# A helical minibinder against a DUF427 protein

The target is a DUF427 domain-containing protein from Alphaproteobacteria: MPMSILKIYPAQGTWVVRAGGSVIGESTRALELVQRDWPFVIYFPREDIAGAVLDPSPRKLECDDRGTGEFFHVSSPEGLIENAAYSITAPHDGAEQLKDYLAFDAGKVTVERV

The starting binder has 80 residues: MLKFLRKGRKYAQRAMKKFKKAGLKAEEFEDFKEKAVEEAKEEIEKLRETDGASDDDLEAMFKQFITYMLQIFQFWLLAN

Predicted structure:
């Protein structure tokens, strides 16, 4: 029986991703993932992120509660930020809404509501 | 209040850089977090005097620090 339930909501307001201070994405259609014992995660529609700054990584995402997918490097004016984003290309049940959305590493880039 | 929320994020980023640099394993994160929290409490409390932070400012800043550390850790687990 699944023990981890994912709750997915429209993220309120406008959300921005900055890499090296440069805005690489802005969305009014972001999703917020809520799950027990973990903080929320903001997922951005792919079309709201500048495509030219995302470089596919050979690293694969394998997540028990979300599914599988791929990582991306993020280009910034200060250089390449390795494995700073991922997308879920084959979501598990309960995560289908997140398919092909992008989540970012808050340790390497800034994700904030504006 | 907004500047204190941003400081909380920066403190978390700094702490998690140390975690990653130290080569610690995932099961060592809780002990690391406890020590990082104690160190941060000392720094954050000083903002009461140096920046005029209110109790609400400090509480919000501390919550942001914890939230961001956990967000960064979760991402790190997915990447490793």
């Amino acid at each position: 029986m699944p023990m981890s339930i994912l709750k997915i909501y429209p993220a309120q307001g406008t959300w921005v991703v900055r890499a090296g201070g440069s805005v690489i994405g802005e969305s009014t259609r972001a999703l917020e993932l809520v799950q027990r014992d973990w903080p929320f995660v903001i997922y951005f529609p792919r079309e709201d992120i500048a495509g030219a700054v995302l470089d596919p990584s050979p690293r694969k995402l394998e997540c028990d509660d979300r599914g599988t997918g791929e990582f991306f490097h993020v280009s910034s004016p200060e250089g390449l930020i390795e494995n700073a984003a991922y997308s879920i290309t084959a979501p598990h049940d309960g995560a289908e809404q997140l398919k092909d959305y992008l989540a970012f590493d808050a340790g390497k880039v800034t994700v904030e509501r504006v | 209040m907004l500047k204190f929320l941003r400081k909380g994020r920066k403190y978390a980023q700094r702490a998690m850089k140390k975690f990653k640099k130290a080569g610690l394993k995932a099961e060592e994160f809780e002990d690391f977090k406890e020590k990082a929290v104690e160190e941060a409490k000392e720094e954050i409390e000083k903002l009461r005097e140096t920046d005029g932070a209110s109790d609400d400012d400090l509480e919000a800043m501390f919550k942001q620090f914890i939230t961001y550390m956990l967000q960064i850790f979760q991402f790190w687990l997915l990447a490793n």

The site spans strands and loops of the target. Its Phe71, Tyr86 and Phe104 offer an aromatic surface on the strands, while loops present Trp38 and Pro39, Leu61 and Cys63, and Ala106 and Gly107. The binder meets them mainly with its third helix, assisted by its first.

All structures and effects described here come from computational prediction, and none has been confirmed by experiment. Every change is made in the binder, and each mutant is compared with the parent sequence, the best design up to that point.

## 1. Gln13 to Phe and Phe73 to Met

Gln13, in the first helix, hydrogen-bonds to the backbone of target Ala106, and Phe73, in the third, rests on target Trp38. The mutant is a far poorer predicted binder. Phe13 lies against target Ala106 and Gly107 but cannot form the hydrogen bond, while Met73 still meets the tryptophan. Either the lost bond or the lost aromatic pairing could be responsible.

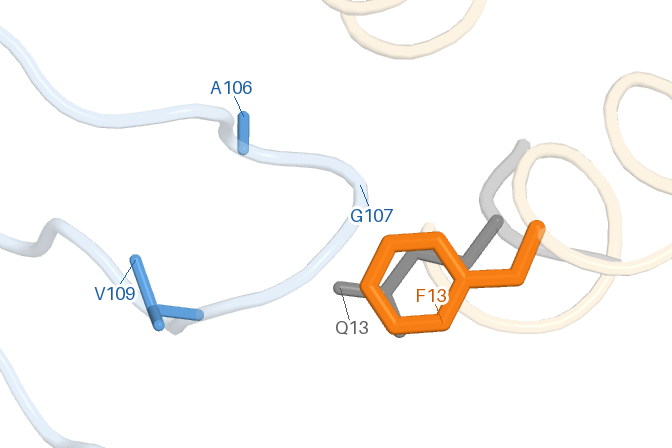
Gln13 to Phe beside target Ala106, Gly107 and Val109, with the old side chain gray, the new one orange and target residues blue. Only one of the repeated predictions is pictured each time, with dashes for its possible hydrogen bonds; some don't hold up in repeat predictions, and the text doesn't count them.

## 2. Arg6 to Tyr and Leu70 to Trp

Arg6, in the first helix, grazes target Glu112, and Leu70, in the third, sits on target Pro39. Predicted binding is much poorer. Tyr6 finds no lasting contact, whereas Trp70 reaches both Trp38 and Pro39 of the target. The bulky indole may suit this loop badly, although its effect cannot be separated from that of Tyr6.

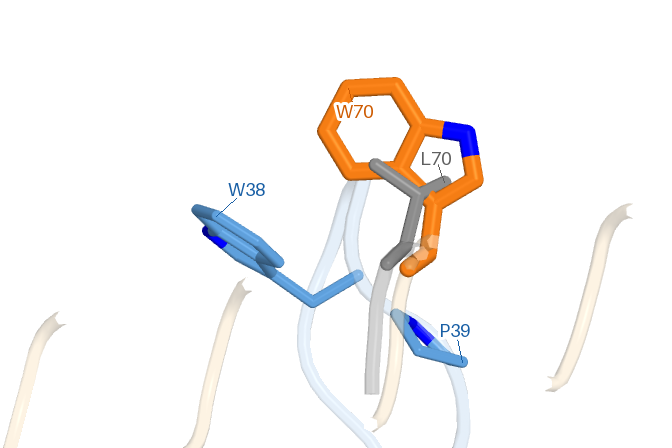
Leu70 to Trp, with target Trp38 and Pro39.

## 3. Ala79 to Leu

Near the end of the third helix, Ala79 touches target Phe71 and hydrogen-bonds through its backbone to target Arg59. This mutant is a better predicted binder and becomes the parent sequence. Leu79 keeps both interactions and also reaches target Asn83, so the longer side chain probably covers surface that a methyl group leaves open.

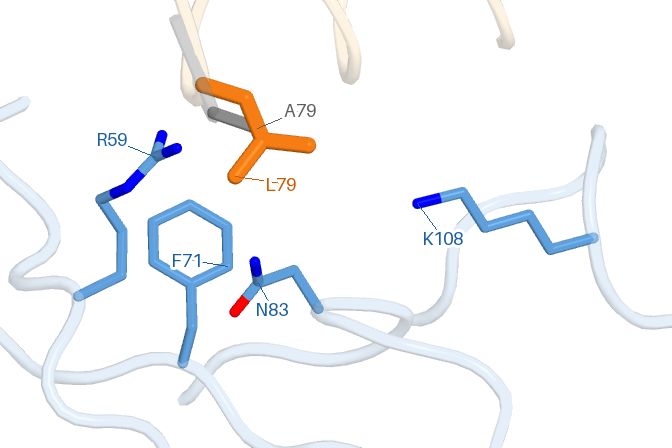
Ala79 to Leu among target Arg59, Phe71 and Asn83.

## 4. Gln71 to Leu

In the binder's third helix, Gln71 lies on target Pro39 and hydrogen-bonds to the backbone of target Phe40. Predicted binding is essentially unchanged, and the parent sequence stays. Leu71 gives up the bond but touches target Ala106 as well as Pro39, suggesting that nonpolar contact makes up the difference.

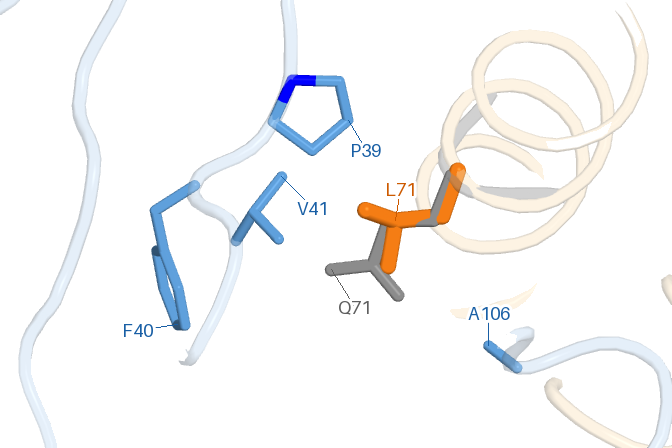
Gln71 to Leu near target Pro39, Phe40 and Ala106.

## 5. Gln13 to His and Gln74 to Tyr

Gln13 bonds to the backbone of target Ala106. Gln74, in the third helix, hydrogen-bonds to target Gln35 and leans on target Trp38. Together the changes give a poorer predicted binder. His13 preserves the backbone bond, while Tyr74 stays on the tryptophan and bonds to target Arg66 in place of Gln35. That exchange of partners may be the cost, though neither change is tested alone.

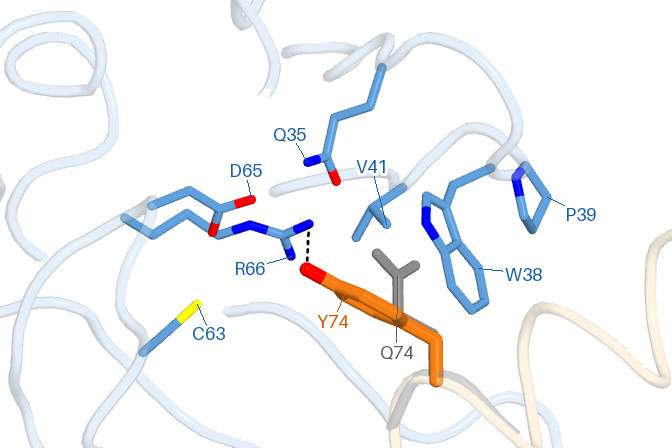
Gln74 to Tyr, with target Gln35, Trp38 and Arg66.

## 6. Leu70 to Tyr and Ile72 to Glu

Leu70 contacts target Pro39, and Ile72, on the same helix, covers target Ala106 and Gly107. The result is a far poorer predicted binder. Tyr70 adds contact with target Trp38, but Glu72 retains only target Gly107. Binder Gln13, Tyr68 and Gln71 lose their hydrogen bonds to the target backbone, while binder Arg9 gains bonds to it. A carboxylate is costly to bury and may unsettle this region, though the larger ring at position 70 could also contribute.

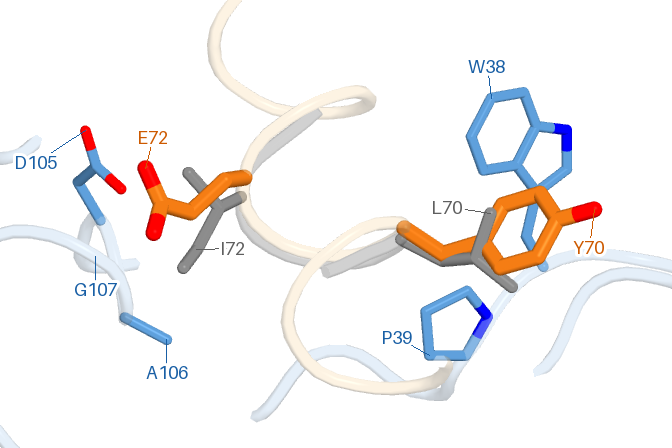
Ile72 to Glu and Leu70 to Tyr, with target Trp38, Pro39, Ala106 and Gly107.

## 7. Lys20 to Asn and Gln74 to Arg

Lys20, in the first helix, only brushes target Asp105, while Gln74 engages target Gln35 and Trp38. The mutant is a better predicted binder, and both changes are carried forward. Asn20 has no stable partner on the target. Arg74 keeps the glutamine's interactions, reaches target Val41 and hydrogen-bonds to the backbone of target Pro39. Its length and multiple donors plausibly outweigh the nearby positive charge of target Arg66, although Asn20 may share the credit.

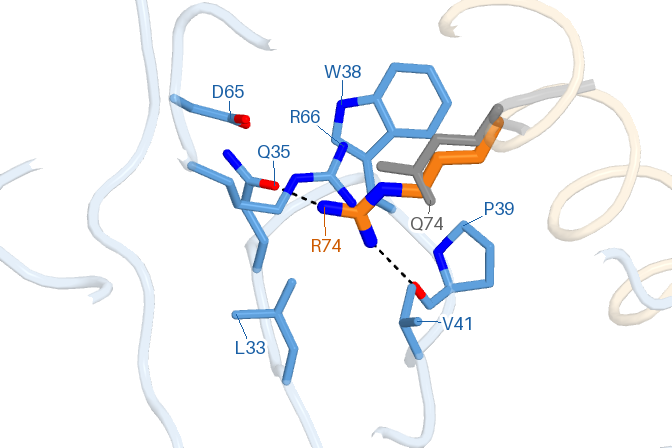
Gln74 to Arg among target Gln35, Trp38, Pro39, Val41 and Arg66.

## 8. Leu78 to Gly and Leu79 to Val

At the end of the third helix, Leu78 nestles against target Leu61, Cys63 and Tyr86, and Leu79 against target Arg59, Phe71 and Asn83. Shortening both makes a much poorer predicted binder. Gly78 hardly reaches the target, and Val79 meets target Phe71 and Tyr86 without the backbone bond to Arg59. Contacts also shift elsewhere. Lost hydrophobic burial is a likely cause, and both new residues favor a helix less than leucine does.

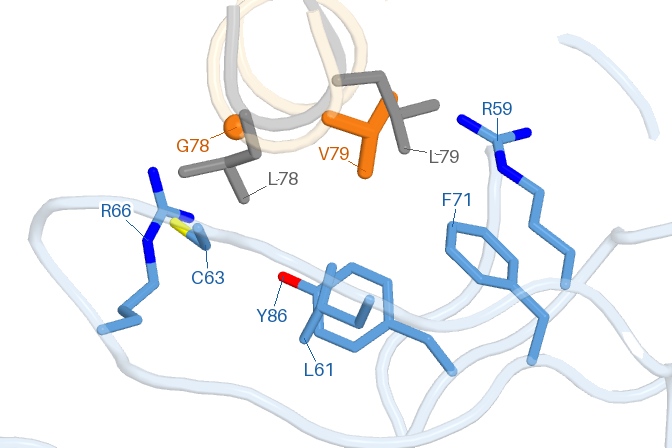
Leu78 to Gly and Leu79 to Val near target Arg59, Leu61, Cys63, Phe71 and Tyr86, with the old binder laid onto the new pose.

## 9. Arg74 to Pro

Arg74 hydrogen-bonds to target Gln35 and the Pro39 backbone while lying along target Trp38 and Val41. With proline, predicted binding is far poorer. Pro74 keeps only the tryptophan contact, binder Leu77 leaves that ring, and binder Arg9 loses its bond to target Thr110. Proline cannot donate hydrogen bonds and probably distorts the helix too.

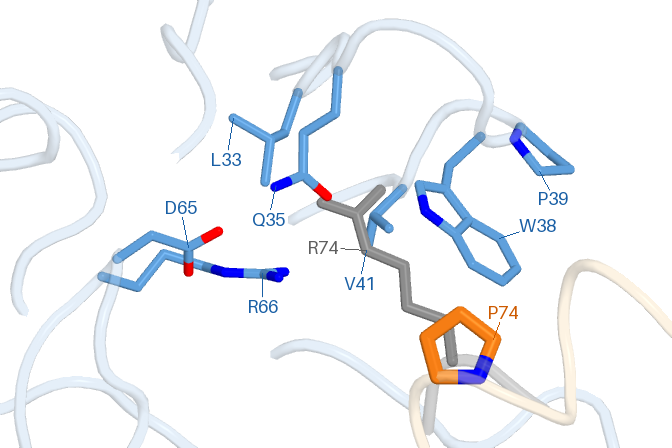
Arg74 to Pro, with target Gln35, Trp38, Pro39 and Val41.

## 10. Met1 to Ser and Met61 to Ala

Neither Met1, at the binder's amino terminus, nor Met61, in its third helix, has a persistent contact with the target. The mutant is a better predicted binder and becomes the parent sequence. Ser1 and Ala61 make no such contact either, so the interface does not explain the gain.

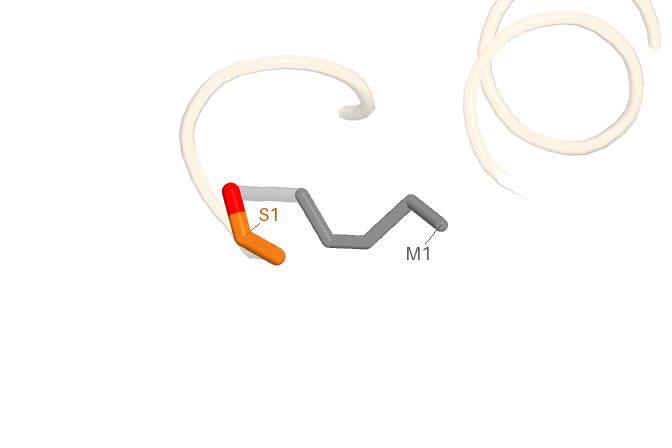
Met1 to Ser, with no target residue near enough to be drawn.

## 11. Arg74 to Phe

Arg74 ties the binder to target Gln35 and the Pro39 backbone, close to the like charge of target Arg66. Phenylalanine yields a poorer predicted binder. The ring lies against target Trp38 and Arg66 but makes no hydrogen bonds and misses Val41. Those interactions appear to be worth more than any relief from charge repulsion.

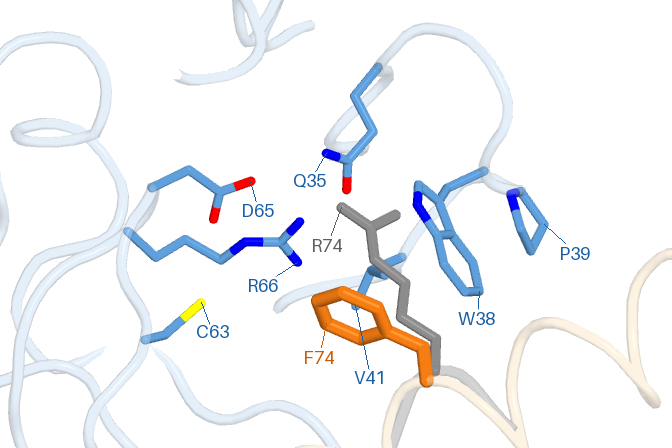
Arg74 to Phe beside target Gln35, Trp38 and Arg66.

## 12. Arg74 to Pro

This change is now made in the parent sequence carrying Ser1 and Ala61, where Arg74 still engages target Gln35, Trp38, Pro39 and Val41. Once more the mutant is a far poorer predicted binder. Pro74 holds only the tryptophan, binder Thr67 leaves target Phe40, and binder Arg6 loses a salt bridge to target Glu112. These distant losses fit a disturbance that spreads beyond the side chain.

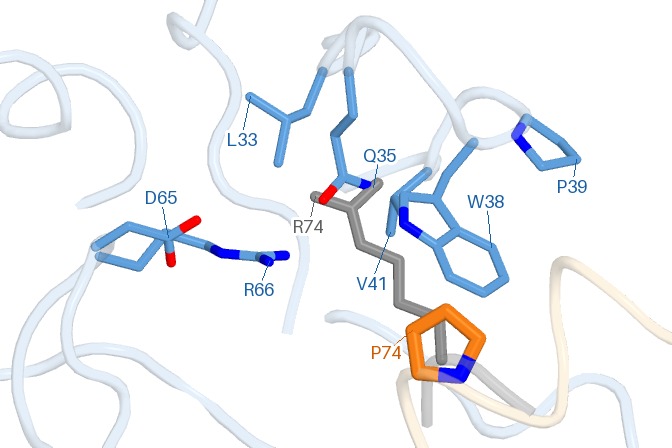
Arg74 to Pro among target Leu33, Gln35, Trp38, Pro39 and Val41.

## 13. Phe75 to Trp

Phe75, in the third helix, is surrounded by target Phe71, Ala84, Ala85, Tyr86, Phe104 and Asp105. Enlarging the ring gives a poorer predicted binder. Trp75 keeps these neighbors, adds target Ala103, and hydrogen-bonds to target Asp105 and the Asn83 backbone, while binder Leu79 loses touch with that asparagine. The pocket may already be filled by phenylalanine, so that the extra contacts come at the price of crowding.

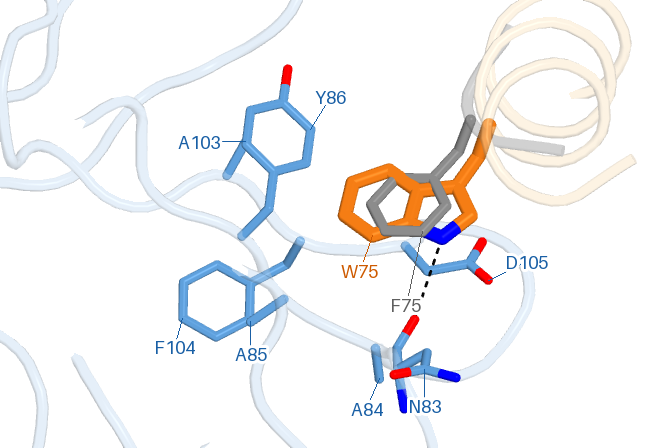
Phe75 to Trp among target Asn83, Tyr86, Ala103, Phe104 and Asp105.

## 14. Tyr68 to Thr

From the third helix, Tyr68 rests on target Ala106 and hydrogen-bonds to the backbone of target Val111. The mutant is a better predicted binder, and the change is kept. Thr68 loses the bond and only skims the alanine, so contacts do not account for the improvement. A smaller residue may let the rest of the helix settle more comfortably.

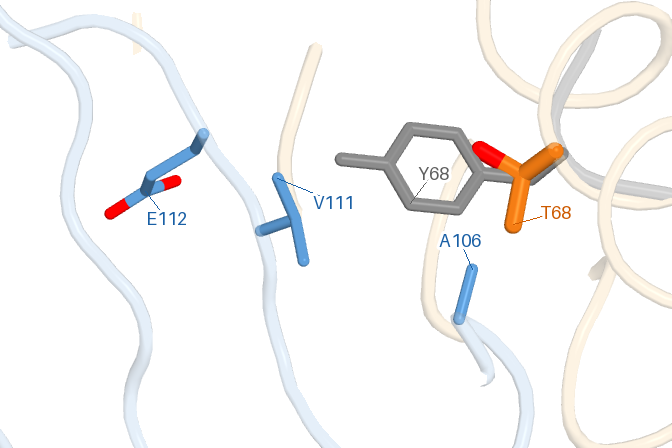
Tyr68 to Thr, with target Ala106, Val111 and Glu112.

## 15. Leu70 to Gly

Leu70 lies against target Pro39. Removing its side chain leaves predicted binding about the same, and the parent sequence is retained. Gly70 scarcely meets the proline, which suggests that this contact contributes little. Both mutants with an aromatic residue here fare much worse, though each carries a second change.

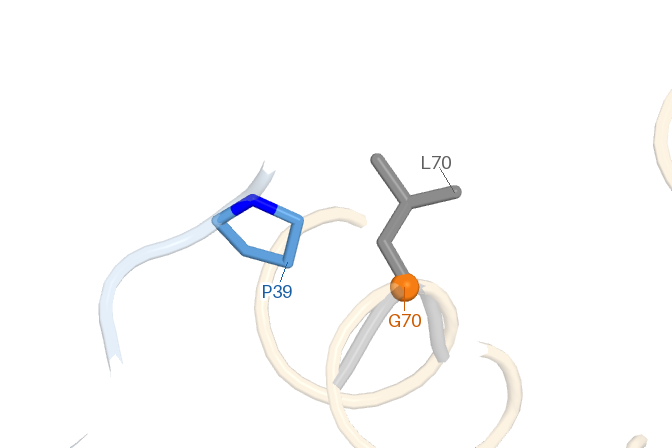
Leu70 to Gly beside target Pro39.

## 16. Asp31 to Glu

Asp31 sits in the second helix with no regular target contact. The mutant is neither a better nor a poorer predicted binder, and it is not kept. Glu31 preserves the charge and likewise stays out of the interface, which probably explains the indifference.

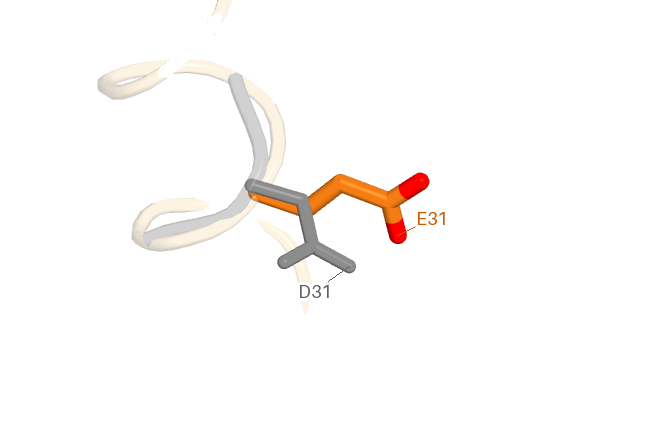
Asp31 to Glu, with no target residue within drawing distance.

## 17. Ile72 to Arg and Leu78 to Tyr

Ile72 covers target Ala106 and Gly107, and Leu78 fits against target Leu61, Cys63 and Tyr86. This pair of changes produces a far poorer predicted binder. The mutant cannot be placed reliably on the target, so its contacts are unknown. Larger, more polar side chains may be hard to accommodate at either position.

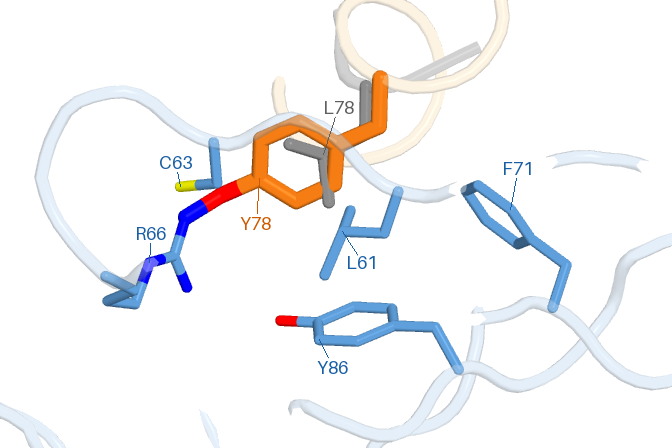
Leu78 to Tyr, with target Leu61, Cys63 and Tyr86.

## 18. Arg6 to Thr and Gln13 to Thr

Arg6 forms a salt bridge with target Glu112 but also lies near target Arg18, and Gln13 bonds to the backbone of target Ala106. Predicted binding is comparable, and the parent sequence stands. Thr6 has no lasting contact, and Thr13 just grazes target Ala106 and Gly107. These polar interactions seem dispensable, perhaps in part because losing the salt bridge also removes a repulsion.

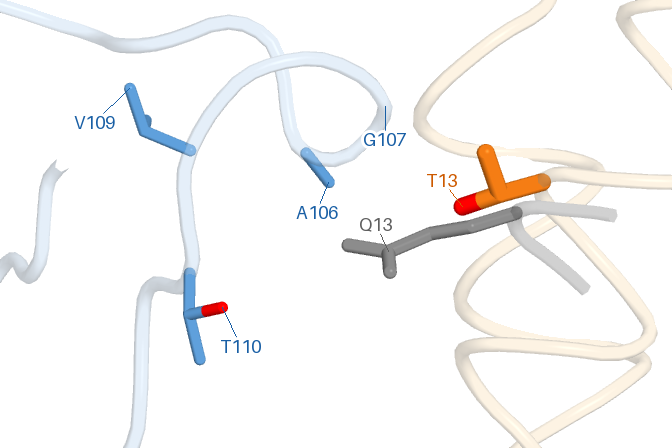
Gln13 to Thr near target Ala106, Gly107, Val109 and Thr110.

## The best design and what the target favors

The best design overall is mutant 14: SLKFLRKGRKYAQRAMKKFNKAGLKAEEFEDFKEKAVEEAKEEIEKLRETDGASDDDLEAAFKQFITTMLQIFRFWLLLN

It is a far better predicted binder than the starting sequence, and its interface is modelled with confidence. It carries Met1 to Ser, Lys20 to Asn, Met61 to Ala, Tyr68 to Thr, Gln74 to Arg and Ala79 to Leu.

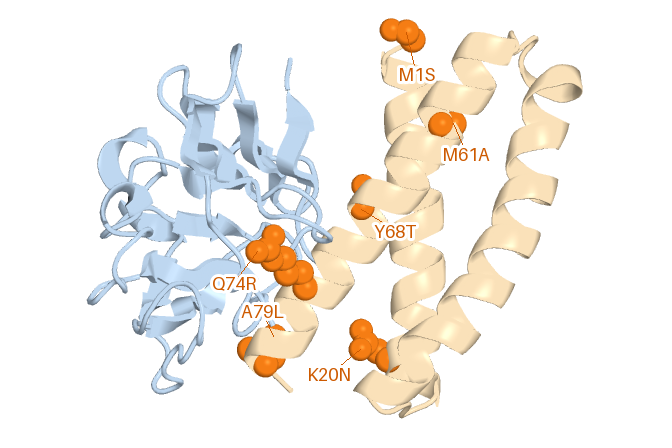
The whole final complex, with the target pale blue, the binder pale orange and side chains that differ from the start as orange spheres.

The predictions favor a third helix whose hydrophobic side chains are matched in size to the site. Phenylalanine suits position 75 better than tryptophan, and leucine at 79 improves on alanine beside target Phe71 and Asn83. Ile72, over target Ala106 and Gly107, and Leu78, against target Leu61, Cys63 and Tyr86, also appear worth keeping, although that evidence comes from paired changes.

At binder position 74 they favor arginine, which can lie along target Trp38 while donating hydrogen bonds to target Gln35 and the Pro39 backbone. Threonine is preferred to tyrosine at 68, and Ser1 with Ala61 helps for reasons the contacts do not reveal. The binder tolerates glycine at 70, leucine at 71, and threonines at 6 and 13 together.

The predictions weigh most clearly against proline at 74, and less heavily against an aromatic ring there. With less certainty, they discourage charge at 72, bulky rings at 70, glycine or tyrosine at 78, and Phe13 combined with Met73. On this target, the fit of a side chain seems to matter more than how many residues it touches.